# A minibinder against PCQ3_69

The target was PCQ3_69, from Streptomyces.

Target sequence: MQEALTPELNPQCGNPECSNTITDPKRRKFCCRTCTNRANYLRRGGKEYIYAVFLDKRYGLTMEAYQALVADHAGRCAICNDAPEQRLHIDHDHKSGVVRGLLCRGCNHALGNALDDPARLRAMADYLERHQQSAA

Starting minibinder: DRRRRRREIRRFLRDSPEPARILFEAMYIDGVPLDLTPDQEVALGFVIVNADTDPDELDDSPDDDGEIFTDEMERAFRELVDRHLFR

The predicted pose of the binder on its target:
């Protein structure tokens, strides 16, 4: 009976989305750099990790602080009280950088289009009210 | 080759953060349905994470846990930008 020899097996690529074995002798965990990057992206939490980094870089907010703002707003726009399926926009004062609250896309854009000017917003409301009466 | 690679990374990280921010806000805040490939997701994430990273601090080891700059990543990011910001 011949002695049994255990053949050396090529390890499986560590990317859960890849079915390749690792054949490059310089590599141990992943078959290529693309798979290394994909696996690390997924391990870090993917989209949620990137969003946490974005919050920090753009607004100086931790994910915890953002979640507290969402809870304080009950998941609703601070202006119109709608609860959209998309994430609420973080609204901040452009001069001071201070976060004012969370708004739906529509209210956020409305403030921006009015240049954050309450007088312009009031004039827009007055315009609409005058023309509602003319329809009667 | 390390010098060339660092220059490529430095150029990429100089030019890519603004397009990446616009795309990221469209997808993840405004909910615009962009059908990203897995490589495009990784590329977008790389730019967001490393916008301010010194290229000399990026690890290019094949089996490291860090982000690794690749030609495939750069191509995926440029295709993403061209498809959605210049069309």
């Amino acid at each position: 009976m011949q002695e049994a020899l255990t053949p050396e097996l090529n390890p499986q690529c560590g990317n859960p989305e890849c079915s390749n074995t690792i054949t490059d002798p310089k590599r141990r965990k992943f078959c290529c750099r693309t798979c290394t990057n994909r696996a690390n992206y997924l391990r870090r939490g993917g989209k949620e990790y990137i969003y946490a980094v974005f919050l920090d870089k753009r607004y100086g907010l931790t994910m915890e602080a953002y979640q507290a703002l969402v809870a304080d707003h009950a998941g609703r726009c601070a202006i119109c009280n709608d609860a959209p399926e998309q994430r609420l926009h973080i609204d901040h004062d452009h001069k001071s950088g201070v976060v004012r609250g969370l708004l739906c896309r529509g209210c956020n854009h409305a403030l921006g289009n009015a240049l954050d000017d309450p007088a312009r917003l009031r004039a827009m409301a007055d315009y609409l009210e005058r023309h509602q009466q003319s329809a009667a | 080759d390390r010098r060339r690679r660092r220059r490529e990374i430095r150029r990429f990280l100089r030019d890519s953060p603004e397009p990446a921010r616009i795309l990221f806000e469209a997808m993840y805040i405004d909910g615009v349905p962009l059908d990203l490939t897995p490589d495009q997701e990784v590329a977008l994430g790389f730019v967001i994470v490393n916008a301010d990273t010194d290229p000399d601090e990026l690890d290019d080891s094949p089996d490291d846990d860090g982000e690794i700059f690749t030609d495939e990543m750069e191509r995926a990011f440029r295709e993403l930008v061209d498809r959605h910001l210049f069309r």

Every structure and every effect on binding that follows was predicted by computer, not measured.

## The binder's first two helices

Round 1 tried E41M, and predicted binding was greatly reduced. This glutamate in the binder's second helix had formed a salt bridge with target R38 and rested against target Y41. With methionine, no reliable pose emerged, which suggested that the charge mattered.

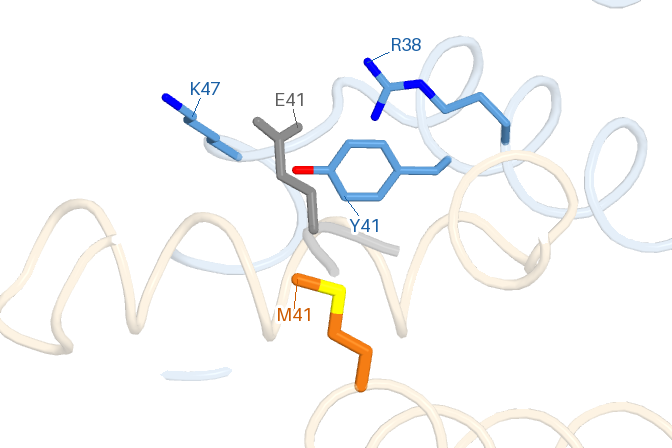
E41M laid onto the earlier pose near target R38, Y41 and K47, with the old side chain gray, the new one orange and target residues blue. Throughout, dashed lines are the polar contacts of just the one model drawn; the text follows the consensus of the predictions, so the two can differ.

In round 2, E25R, in the first helix, gave a poorer predicted binder. The glutamate had lain against target F54. Arginine hydrogen-bonded to target H89 instead, while binder D30 lost its own bond to that histidine, and binder R21 and I48 left F54. The new contact apparently cost more than it brought.

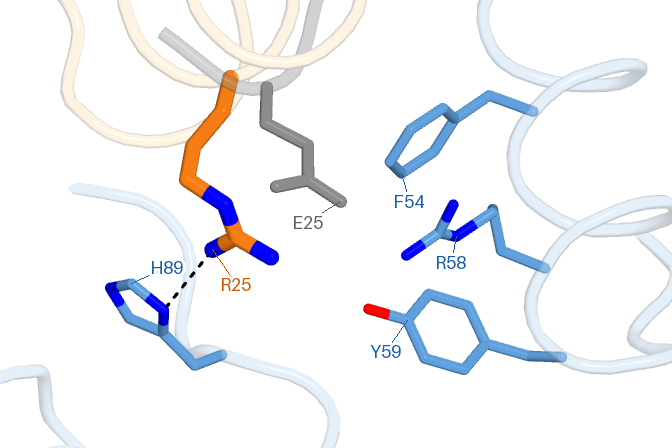
E25R with target F54, R58, Y59 and H89.

Round 3 brought D30L, with a strongly negative predicted effect. Leucine could not make the aspartate's hydrogen bond to target H89, and the binder could no longer be placed with confidence. That bond may have anchored the first helix.

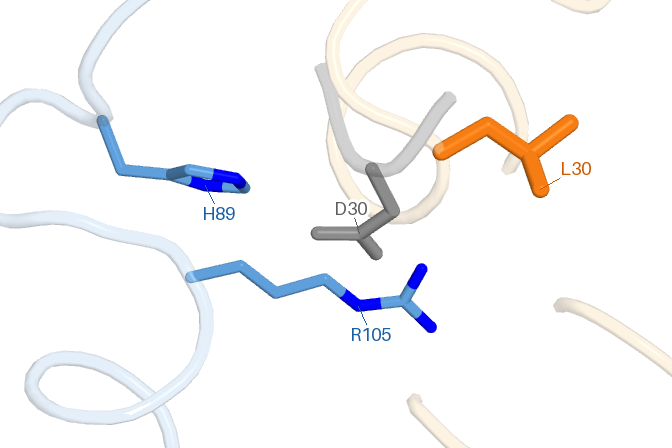
D30L with target H89 and R105.

E25M/D60E, in round 4, was predicted to bind far more weakly. Binder E25 lost its charge beside target F54, while D60, a loop residue that only grazed target R33, was lengthened. The pose became uncertain, and neither mutation could be blamed alone.

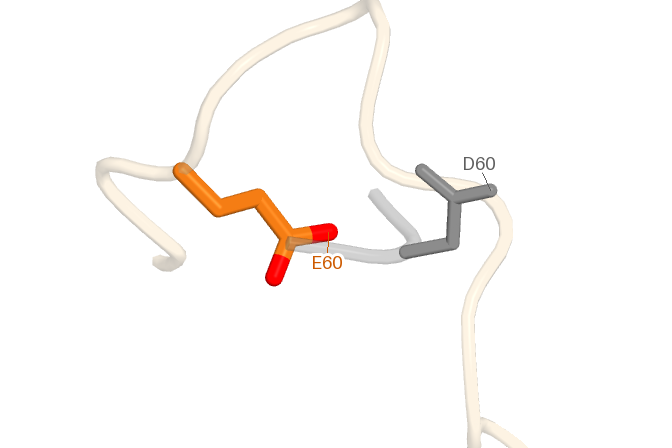
D60E laid onto the earlier pose, with no target residue close enough to draw.

Round 5 tested E25Y, which was predicted to be very harmful. A ring beside target F54 might look attractive, but no dependable pose resulted. Perhaps the basic surroundings suited an acid, although glutamate's contact with F54 did not itself explain that preference.

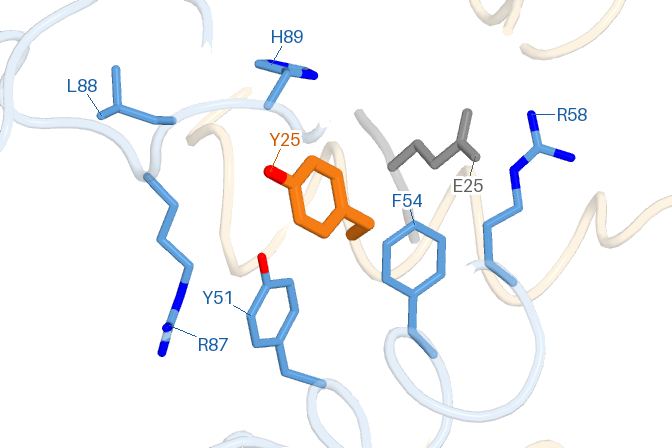
E25Y with target Y51, F54, R58, R87 and H89.

## The binder's long loop and the target's F54 patch

With E67R in round 6, predicted binding fell sharply. This loop glutamate had leaned on target R44 and formed a salt bridge with it. Arginine put like charges together, a likely reason that no convincing pose was found.

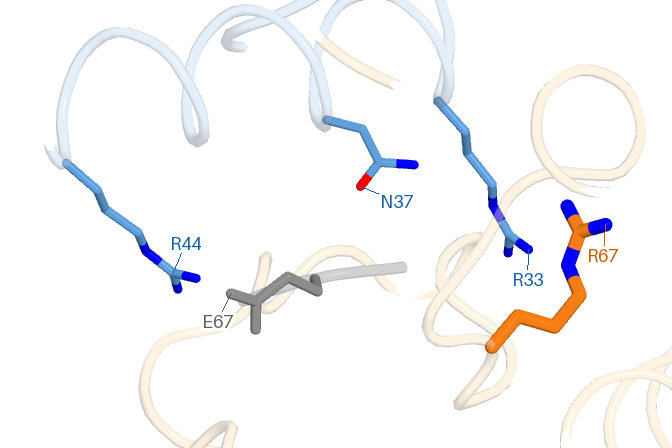
E67R laid onto the earlier pose near target R33, N37 and R44.

Round 7 combined R5E/F24Y in the first helix and left predicted binding essentially unchanged. Binder position 5 no longer held a positive charge near target R33, but made no lasting contact either. Binder F24 had nestled against target I50, Y51 and F54, and the more polar tyrosine kept only F54. Gains and losses may have cancelled; the starting design remained the running best.

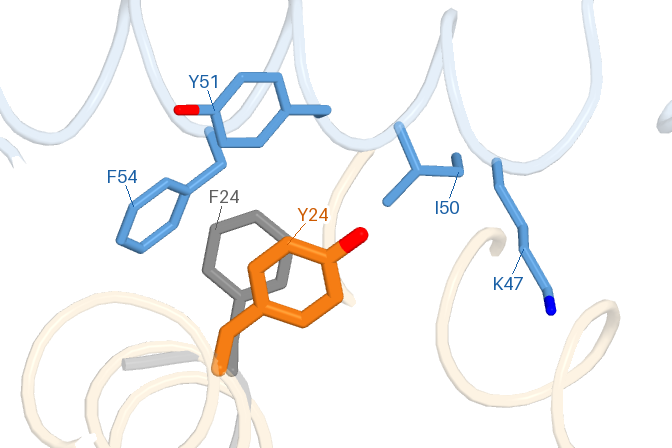
F24Y with target K47, I50, Y51 and F54, the old binder laid onto the new pose.

F69R, in round 8, made a much poorer predicted binder. Neither residue at this loop position touched the target consistently, so direct contacts offered no explanation. Yet the pose shifted: binder R21 stopped resting on target F54 and R58, and binder D65 lost its salt bridge to target K29. The phenylalanine may have supported the loop's shape.

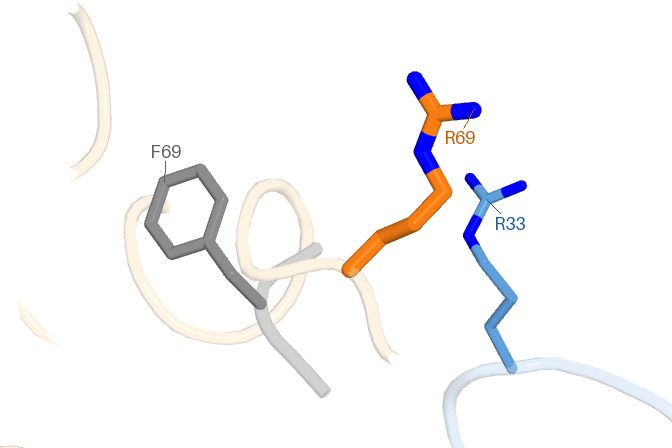
F69R with target R33.

For E25Q/I48E in round 9, the predicted effect was severely negative, with no trustworthy pose. Binder position 25 again lost its charge, while I48 in the second helix, which had sat against target I50 and F54, acquired one. A carboxylate on a hydrophobic patch is usually costly, but the two effects could not be separated.

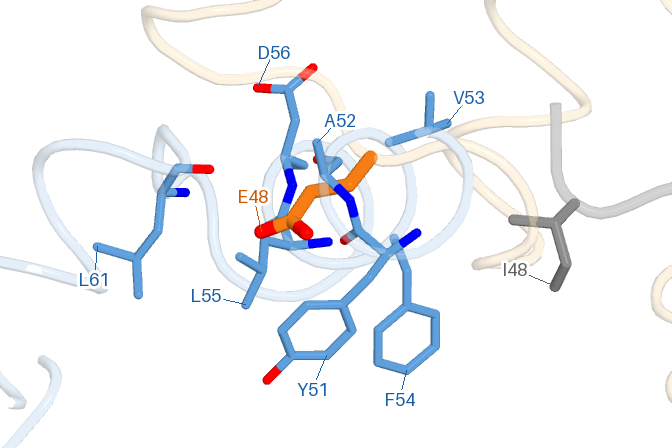
I48E laid onto the earlier pose near target Y51, V53 and F54.

Round 10 introduced D64P, predicted to be harmless but no help. The aspartate's backbone hydrogen bond to target N40 gave way to proline resting on target R27, and binder D65 lost its salt bridge to target K29. The loop seemed to tolerate some rearrangement here. The mutation was not kept.

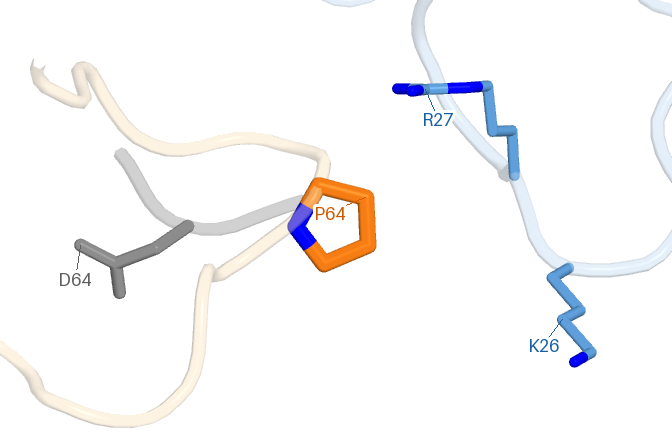
D64P with target K26 and R27, the old binder laid onto the new pose.

## The target's R58 region and the binder's loop

In round 11, R21A greatly reduced predicted binding. This first-helix arginine had lain against target F54 and R58, despite sharing the latter's charge. Alanine removed the repulsion but also the bulk, and the pose became unreliable. The position appeared to need a large side chain.

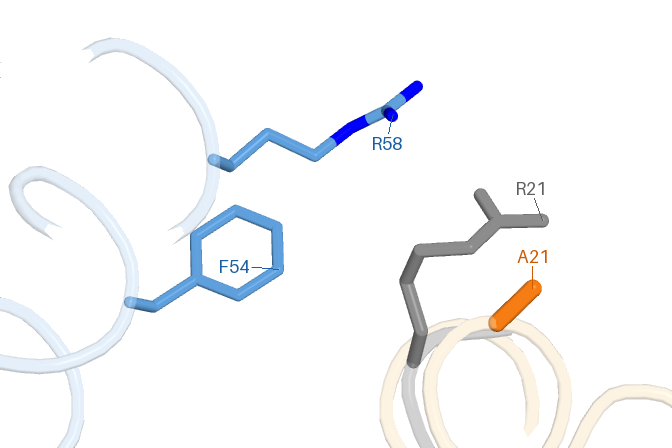
R21A laid onto the earlier pose near target F54 and R58.

R21Y/D65Y followed in round 12 and was predicted to bind more weakly. Binder Y21 touched target F54 but not R58. In the loop, D65 had made a salt bridge to target K29 and backbone hydrogen bonds to target N40 and R44, whereas tyrosine merely brushed target R33 and N37. The pose moved, and binder E67 lost its salt bridge to R44. Either tyrosine could have been responsible.

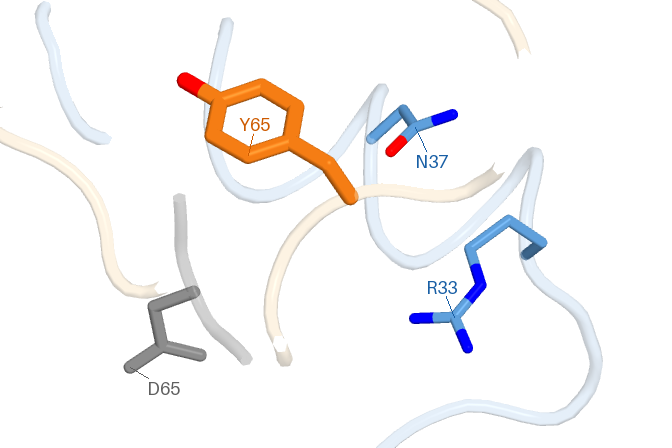
D65Y with target R33 and N37, the old binder laid onto the new pose.

Round 13 paired D52N/E72I, predicted to be highly harmful. Binder D52, in a loop, had only skimmed target K57, and E72, in the third helix, had only skimmed target T34. Such faint contacts did not explain the loss of a credible pose, though removing acids may have weakened attraction to this basic surface.

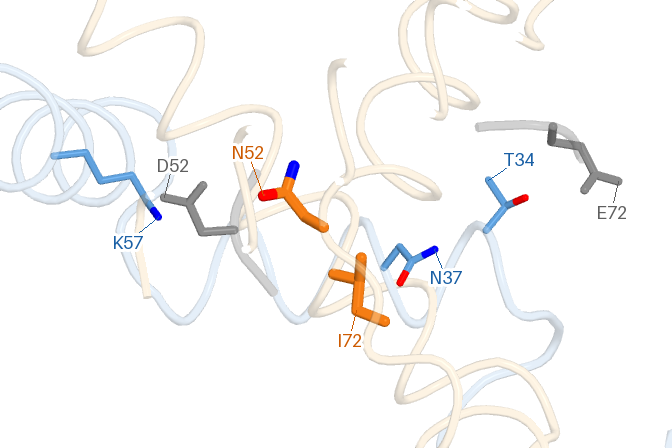
D52N/E72I laid onto the earlier pose near target T34, N37 and K57.

After D63I/I68V in round 14, predicted binding stayed about the same. Binder position 63 went from no stable contact to a glancing one with target R33. Valine at 68, like isoleucine, rested on R33 and kept the backbone hydrogen bond to target N37, so the change seemed conservative. The starting design was still the running best.

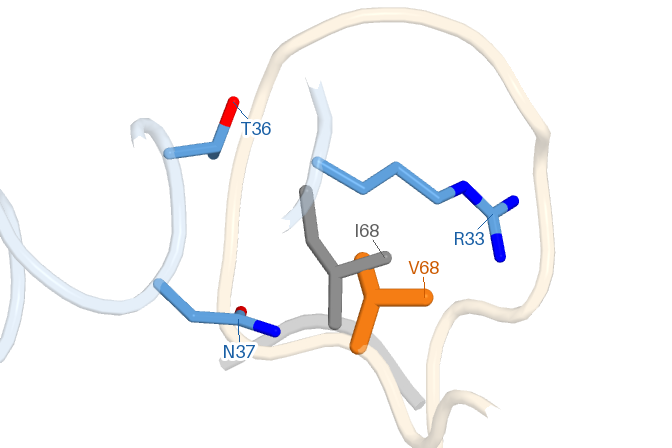
I68V with target R33, T36 and N37.

## The binder's first helix and loop against target Y41, Y51 and F54

Round 15 tried R21F/E67V, and predicted binding improved. Binder F21 covered target F54, K57 and R58, supplying bulk without arginine's like charge, and binder E18 gained a salt bridge to R58. Binder V67 gave up the salt bridge to target R44 and settled against target N37 and Y41. The harm predicted for E67R thus probably reflected arginine's charge or size more than the missing bridge. Neither mutation was tested alone, and both were carried into the new running best.

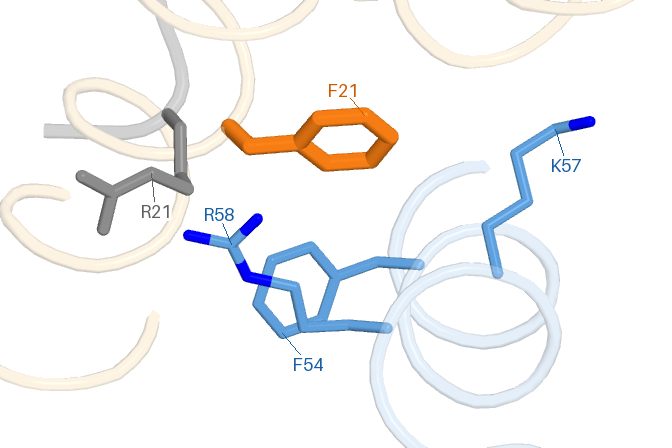
R21F with target F54, K57 and R58.

Round 16 added Y28M to that design and produced a better predicted binder. In the running best, this first-helix tyrosine had pressed against target K47, Y51 and R87 and hydrogen-bonded to target E48 and R87. Methionine retained the contacts with K47 and Y51 and a backbone hydrogen bond to R87, while binder D63 and G66 gained backbone bonds to target R33. A slimmer, flexible side chain may have let the binder seat more comfortably. The mutation was kept.

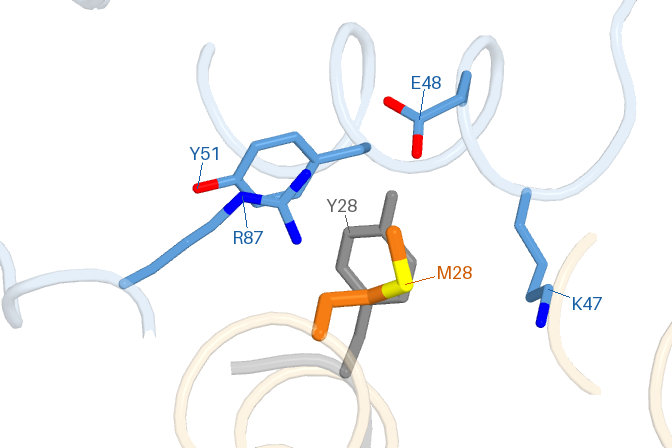
Y28M with target K47, E48, Y51 and R87.

## What the target wanted

The best design overall carried R21F/Y28M/E67V. It had a confidently modelled interface and was predicted to bind far more tightly than the start.

Final sequence: DRRRRRREIRRFLRDSPEPAFILFEAMMIDGVPLDLTPDQEVALGFVIVNADTDPDELDDSPDDDGVIFTDEMERAFRELVDRHLFR

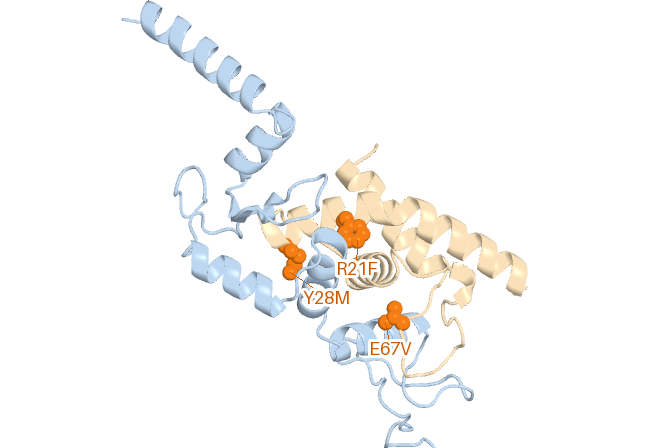
The final complex, target pale blue and binder pale orange, with side chains that differ from the start as orange spheres.

The predictions favored hydrophobic side chains on the target's I50, Y51 and F54 patch: binder F21, F24 and I48, with flexible M28 reaching Y51 and K47. They also favored acids around it. In the final model, binder E25 paired with target R58 and hydrogen-bonded to Y59, D30 bonded to target H89, E41 paired with target R38, and D52 with target K57.

The binder's loop held target R33, N37 and N40 largely through backbone hydrogen bonds, with small hydrophobic V67 against target Y41. It tolerated proline at 64, and isoleucine at 63 together with valine at 68.

The predictions argued against placing arginine at binder positions 25, 67 or 69, shrinking position 21 to alanine, and trading the acids at 25, 30 or 41 for hydrophobic side chains.